Antibody Fv variants against a Microbacteriaceae XRE family regulator

The starting design was an antibody Fv that had no reliably modelled position on its target, a DNA-binding XRE family transcriptional regulator from Microbacteriaceae. All structures and changes in binding here were computed, not measured.

Target sequence: MTAQAADAARILGQQIRLARHANRMTAARLAELVDVSPRVITLIERGDPAVSLGNVLNAATHAGVPLFDITDPKTLSRMRQQGEQALTLVPSNVRNRRERELDGDF

Starting design: VH: EVQLVQSGAEVKKPGSSVKVSCKASGGTFSDNVGSWVRQAPGQGLEWMGVIDPKKGTTNYAQKFQGRVTITADESTSTAYMELSSLRSEDTAVYYCARSITTDDPFLSWGQGTLVTVSS VL: NFMLTQPHSVSESPGKTVTISCTRSSGSIDDSVIQWYQQRPGSAPTTVIYEDFMRFSGVPDRFSGSIDSSSNSASLTISGLKTEDEADYYCQSYDSSLKVWVFGGGTKLTVL

Co-folded model of the target and the binder:
Amino acid sequence: MTAQAADAARILGQQIRLARHANRMTAARLAELVDVSPRVITLIERGDPAVSLGNVLNAATHAGVPLFDITDPKTLSRMRQQGEQALTLVPSNVRNRRERELDGDF
Amino acid sequence: EVQLVQSGAEVKKPGSSVKVSCKASGGTFSDNVGSWVRQAPGQGLEWMGVIDPKKGTTNYAQKFQGRVTITADESTSTAYMELSSLRSEDTAVYYCARSITTDDPFLSWGQGTLVTVSS
Amino acid sequence: NFMLTQPHSVSESPGKTVTISCTRSSGSIDDSVIQWYQQRPGSAPTTVIYEDFMRFSGVPDRFSGSIDSSSNSASLTISGLKTEDEADYYCQSYDSSLKVWVFGGGTKLTVL
Repeated sequence: MTAQAADAARILGQQIRLARHANRMTAARLAELVDVSPRVITLIERGDPAVSLGNVLNAATHAGVPLFDITDPKTLSRMRQQGEQALTLVPSNVRNRRERELDGDF
Repeated sequence: EVQLVQSGAEVKKPGSSVKVSCKASGGTFSDNVGSWVRQAPGQGLEWMGVIDPKKGTTNYAQKFQGRVTITADESTSTAYMELSSLRSEDTAVYYCARSITTDDPFLSWGQGTLVTVSS
Repeated sequence: NFMLTQPHSVSESPGKTVTISCTRSSGSIDDSVIQWYQQRPGSAPTTVIYEDFMRFSGVPDRFSGSIDSSSNSASLTISGLKTEDEADYYCQSYDSSLKVWVFGGGTKLTVL
């Protein structure tokens, strides 16, 4: 794991911890909302890379930590939909460009 | 940050009651829960009970249920622990301690109040 | 409710490492967070480690907390032992089913 990735995991864990404490939320309460044990929450908060991404993201949203600087679920969903469109547009002519693989003589 | 100052040492006879006070200063009284913990000479820490001053709710360790009463007065930022039907084995130092939530450590401790029960 | 069992005493030389165990008697150690306190003679306890792994403000980095789910225990580890570390140490947790706080029996650390 890169030093940068390790720091990112610790920073996100710190943000979750700070937000949970600001809301006077126990580790046990957040664990209940995420459907995990309180141990998983404290592991998330120390930045343990072995915890699943889903559990980390669920903990962040339930604690009120912005993901990608976004707290509004509708805005986050719109961002996801835009990403899906970008991925589908990337070979908008690719099937016609089977001959475009020949064109990928781009 | 929060300072907890307890009432002075007491000498009591068996069968009587004691009421120990714990005054908080330098912080927000109602945002914390207040616990009472005792320690008999040469022994470990024993949790007795808790009060949430904002809600006025209490809970007690089963061992002390029926003998202990914990109260709080928000206007004076003072909590009280009263232990009745005292016995010699109740001789201990009694601490007040405060935490924010059930998962937080006891962040502040009073200096302790020695209660001696002797005939 | 559950109990937390600690060794009655441990000892070690200055500069060495000591580990103090805290074993939960029933239910899983993973079901609640673990706090650690230091108590010097004549003084109230002070927090050393909170929420399993976090050092309290002002606590040196030679103090650390760990969890071993397979032995149903928590541990406090003190490396580079100093004479000022000589104290009683308590683990503590919360029983959410009974809504009570639970202390371990305490461990006397002697630095020889």

Residues were numbered sequentially along each chain, not by an antibody scheme. Each design was built on and compared with the baseline, the best design up to that point.

The first design carried light-chain Phe53Ile in CDR-L2, where the uncertain pose left the phenylalanine's partners unknown. Judged against the baseline, its predicted hold on the target was looser. Its placement was also uncertain, so no contacts explained the loss.

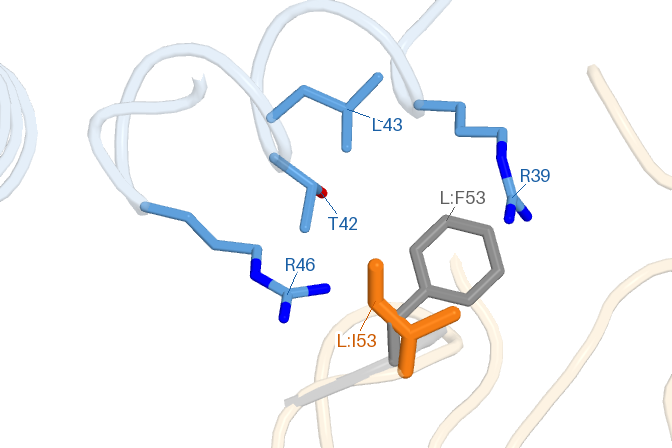
Light-chain Phe53Ile near target Arg39, Thr42, Leu43 and Arg46, with the old binder laid onto the new pose (old side chain gray, new one orange, target residues blue). Dashes in these pictures mark polar contacts in a single prediction; the text goes by what most predictions agree on, which may be fewer bonds.

Heavy-chain Asp103Asn removed a charge from CDR-H3, again at a residue without assignable contacts. The variant's computed affinity was lower than the baseline's. The pose remained unresolved and offered no structural reason.

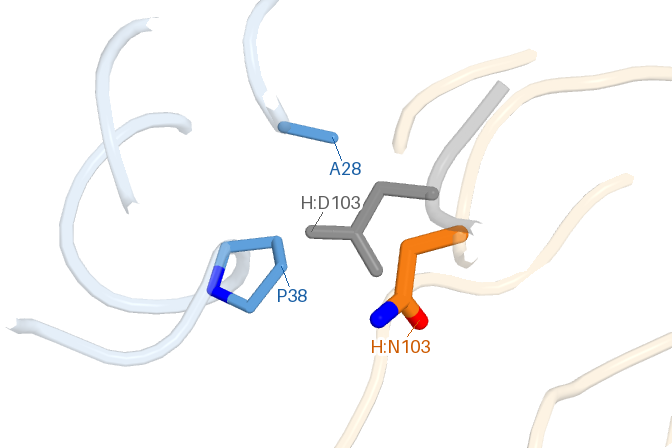
Heavy-chain Asp103Asn near target Ala28 and Pro38, with the old binder laid onto the new pose.

Light-chain Asp52Thr replaced a CDR-L2 aspartate whose partners were likewise unknown. Introducing it brought a predicted decline in binding. The Fv still could not be placed reliably, leaving the cause open.

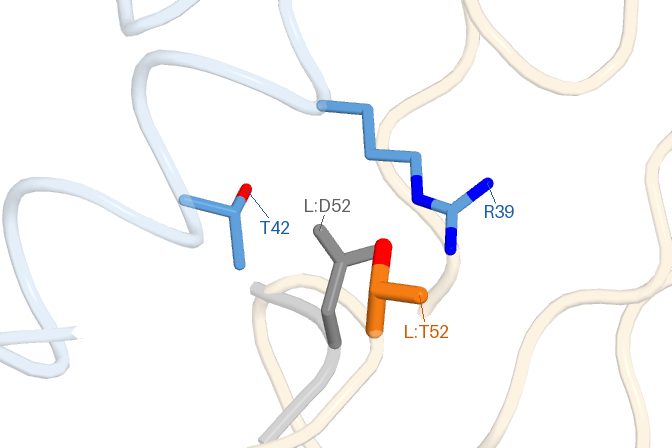
Light-chain Asp52Thr near target Arg39 and Thr42.

Light-chain Glu51Asp shortened the neighboring acid, also without defined contacts, by one methylene. With it, the modelled complex seemed far more tightly bound. The Fv now had a definite pose, in which light-chain Asp51 formed salt bridges with target Arg17 and Arg20, despite the like charge of target Glu45 nearby. The shorter side chain probably presented its carboxylate better to these helical arginines. This design became the baseline.

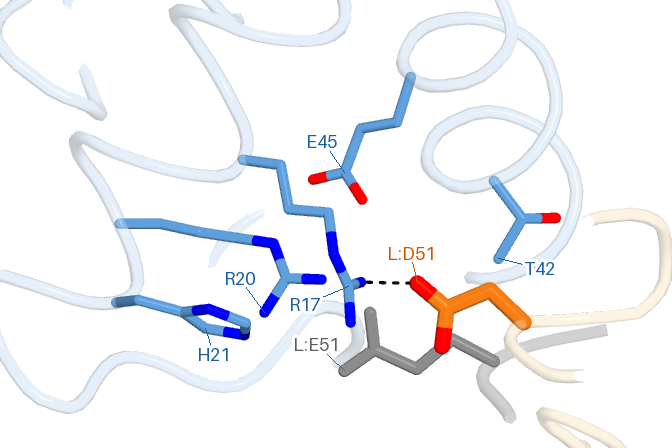
Light-chain Glu51Asp among target Arg17, Arg20, His21, Thr42 and Glu45.

Heavy-chain Asp103Tyr replaced an aspartate that rested against target Thr26 and Ala27 and hydrogen-bonded to the backbone of target Ala27 and Ala28. The predicted hold was much looser than the baseline's, and the defined pose was lost. Aspartate suits the exposed backbone NH groups at the start of a helix, a role that a bulky ring probably could not fill.

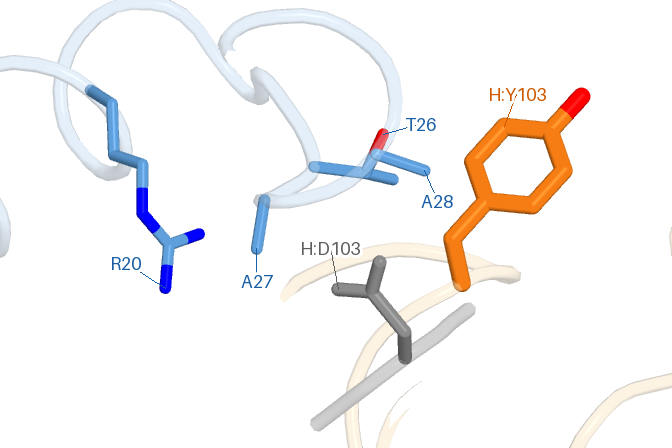
Heavy-chain Asp103Tyr laid onto the earlier pose, near target Arg20, Thr26, Ala27 and Ala28.

Heavy-chain Asp103Lys put a long, positive side chain at the same backbone-binding position. Computed affinity fell far below the baseline's, and no dependable placement emerged. Lysine cannot accept those hydrogen bonds, and the arginine-rich target may also have repelled it.

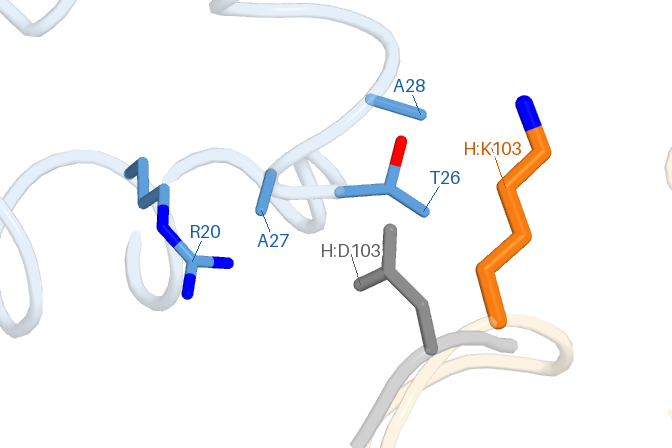
Heavy-chain Asp103Lys laid onto the earlier pose, near target Arg20, Thr26, Ala27 and Ala28.

Heavy-chain Asp103His offered an imidazole to the same stretch, target Thr26 to Ala28. The result was a large predicted decline in binding, with an uncertain pose. Histidine can accept a hydrogen bond, but presumably lacked the carboxylate's shape and charge.

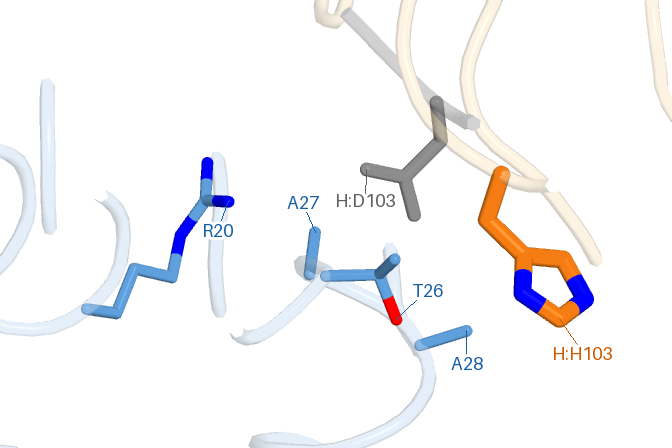
Heavy-chain Asp103His near target Arg20, Thr26, Ala27 and Ala28.

The next design combined heavy-chain Asp52Thr in CDR-H2 with heavy-chain Asp104Met in CDR-H3. The first aspartate had formed a salt bridge with target Arg24; the second had formed one with target Arg17 while touching and hydrogen-bonding to target His21. The modelled complex seemed more loosely bound. The threonine made no lasting contact, and the methionine kept only the packing against target His21. Losing two salt bridges probably outweighed contacts gained elsewhere, though neither substitution was tested alone.

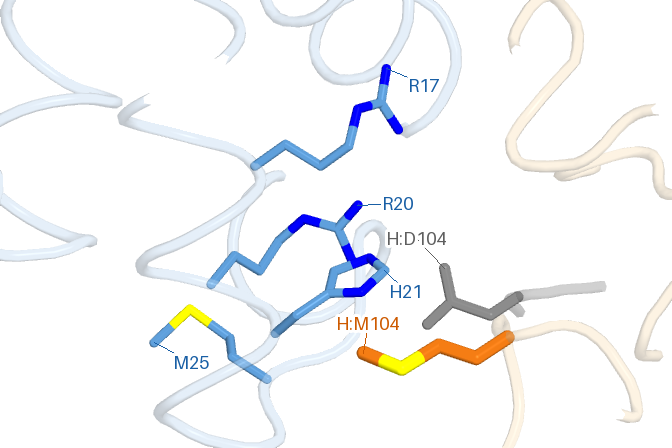
Heavy-chain Asp104Met near target Arg17, Arg20, His21 and Met25.

Heavy-chain Asp103Ser put a small hydroxyl group in place of the carboxylate that bonded to the backbone of target Ala27 and Ala28. Against the baseline, the predicted hold was far looser, and the pose became indeterminate. Small size and polarity were apparently not enough here.

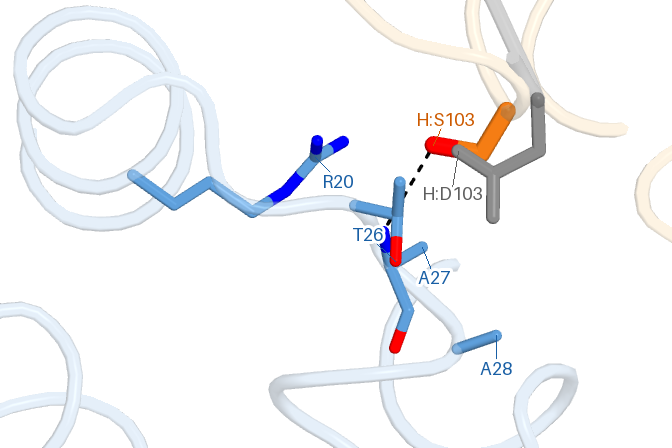
Heavy-chain Asp103Ser near target Arg20, Thr26, Ala27 and Ala28.

Light-chain Met54Glu changed a CDR-L2 residue that lay against target Arg46. The variant's computed affinity was higher than the baseline's. Glutamate kept that packing and added a salt bridge with target Arg10, probably benefiting from a similar reach with a complementary charge. Elsewhere, heavy-chain Asp104 switched its salt bridge from target Arg17 to Arg20, and two light-chain backbone hydrogen bonds to target Arg39 disappeared. The substitution was carried forward.

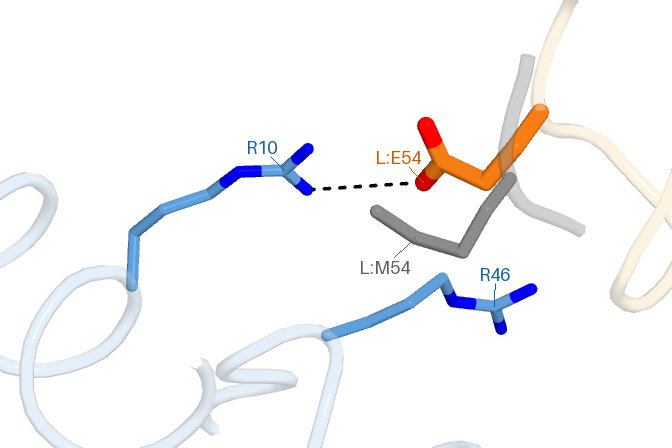
Light-chain Met54Glu with target Arg10 and Arg46.

Heavy-chain Asp104Thr was paired with light-chain Ser96Thr in CDR-L3. The aspartate had engaged target Arg20 and His21, while the serine only grazed target Ala28 and Pro38. Together the substitutions gave a predicted decline in binding. Heavy-chain Thr104 lay against target Thr26 instead, and light-chain Thr96 had no consistent partner. Although light-chain Asp51 picked up target Arg20, the missing carboxylate was a plausible cause, which this pair alone could not establish.

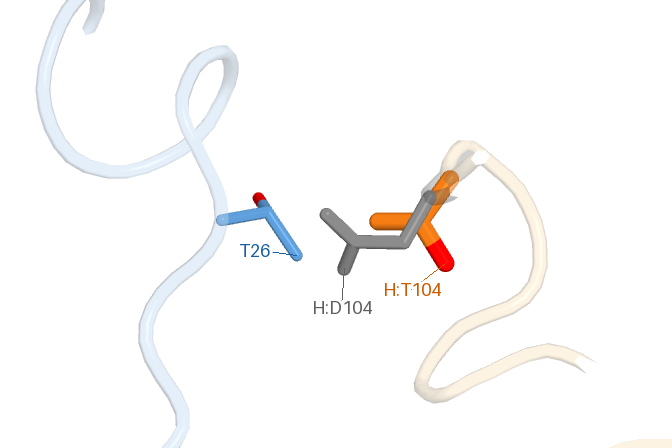
Heavy-chain Asp104Thr near target Thr26, with the old binder laid onto the new pose.

Heavy-chain Asn32Asp in CDR-H1 came with heavy-chain Asp103Leu. The asparagine had brushed target Arg24, and the aspartate had held the backbone of target Ala27 and Ala28. With both substitutions, the modelled complex seemed far more loosely bound. The pose shifted, leaving the new aspartate without a stable contact and the leucine just reaching target Ala28. Lost backbone hydrogen bonds would fit the other results at heavy-chain position 103, but the two effects were not separated.

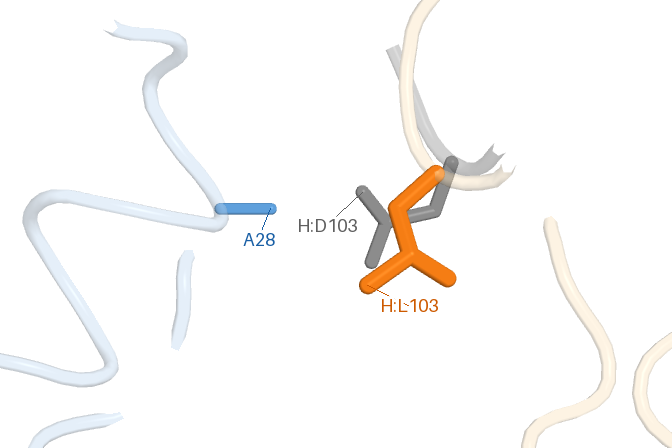
Heavy-chain Asp103Leu near target Ala28, with the old binder laid onto the new pose.

Heavy-chain Asp104Thr was then made alone, replacing the partner of target Arg20 and His21. Its predicted hold was looser than the baseline's. Threonine only skimmed target His21, with neither the salt bridge nor the hydrogen bond. Light-chain Asp51 again took up target Arg20, but apparently could not compensate for the lost acid.

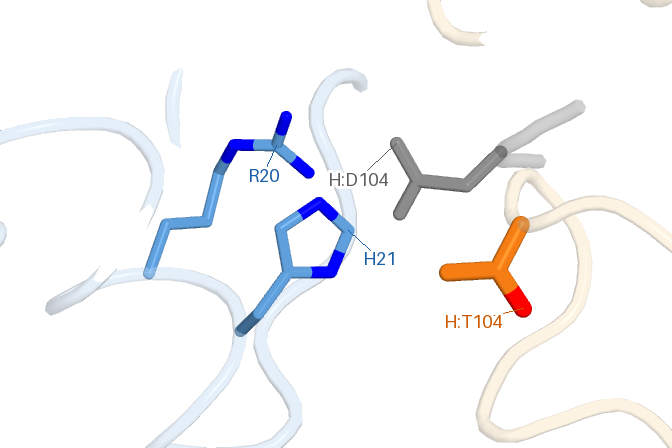
Heavy-chain Asp104Thr with target Arg20 and His21.

Light-chain Ser96Tyr enlarged the residue that made glancing contact with target Ala28 and Pro38. Computed affinity rose above the baseline's. Tyrosine packed against both, suggesting that its ring covered a nonpolar patch mostly beyond the reach of serine or threonine. This design became the baseline.

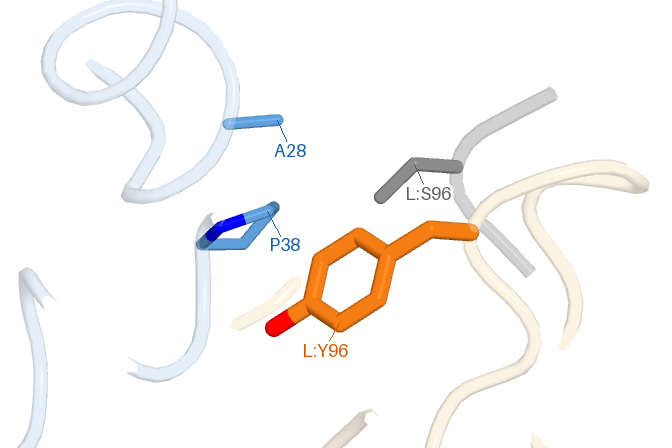
Light-chain Ser96Tyr with target Ala28 and Pro38.

Heavy-chain Lys54Tyr in CDR-H2 was combined with heavy-chain Thr101Val in CDR-H3. The lysine had lain against target Arg24, close to its like charge, and the threonine against target Arg24, Met25 and Thr26. The pair brought a predicted improvement in binding and was kept. Tyrosine retained the packing on target Arg24, while valine kept the threonine's contacts and added target His21. Relief of repulsion and better nonpolar packing may both have helped, but their shares were unknown.

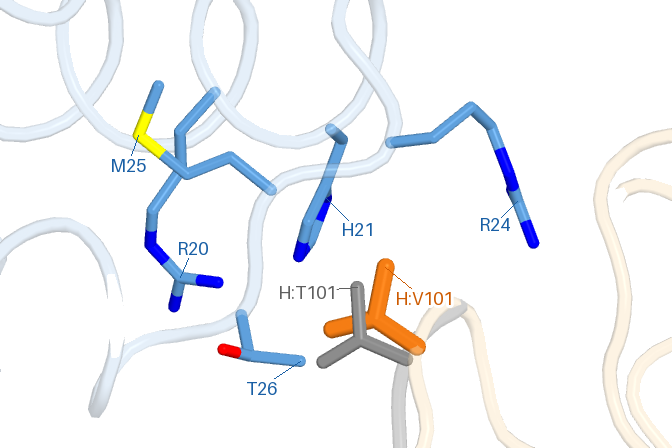
Heavy-chain Thr101Val among target Arg20, His21, Arg24, Met25 and Thr26.

That design was the best overall, with a confidently modelled interface and far better predicted binding than the start. It carried light-chain Glu51Asp, Met54Glu and Ser96Tyr, and heavy-chain Lys54Tyr and Thr101Val.

Final design: VH: EVQLVQSGAEVKKPGSSVKVSCKASGGTFSDNVGSWVRQAPGQGLEWMGVIDPYKGTTNYAQKFQGRVTITADESTSTAYMELSSLRSEDTAVYYCARSIVTDDPFLSWGQGTLVTVSS VL: NFMLTQPHSVSESPGKTVTISCTRSSGSIDDSVIQWYQQRPGSAPTTVIYDDFERFSGVPDRFSGSIDSSSNSASLTISGLKTEDEADYYCQSYDYSLKVWVFGGGTKLTVL

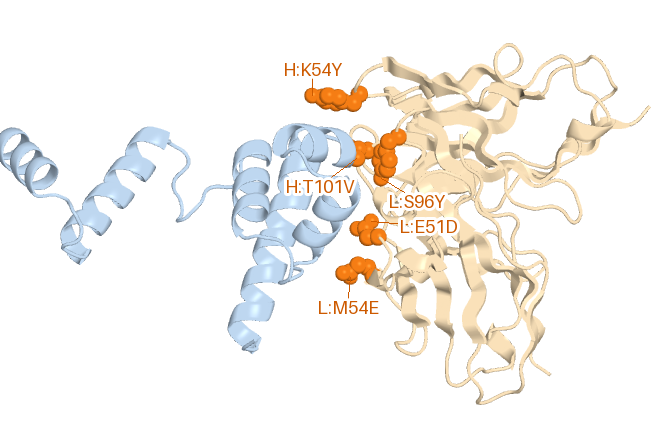
The final complex, with the target pale blue, the binder pale orange and side chains that differ from the start as orange spheres.

The predictions favored well-placed acids facing this target's arginines. In the light chain, these were Asp51 at target Arg17, Glu54 at target Arg10 and Arg46, and Asp30 and Asp52 at target Arg39. In the heavy chain, Asp104 engaged target Arg20 and His21, while Asp103 held the backbone of target Ala27 and Ala28; every design that replaced either was predicted to bind less well.

Around those acids, the models favored aromatic or nonpolar packing: light-chain Tyr96 on target Ala28 and Pro38, light-chain Phe53 on target Arg46, and heavy-chain Tyr54 and Val101, as a pair, along the target loop from Arg24 to Thr26. They argued against removing interface aspartates, using the longer glutamate at light-chain position 51, trading light-chain Phe53 for isoleucine and, more tentatively, placing a positive side chain against a target arginine.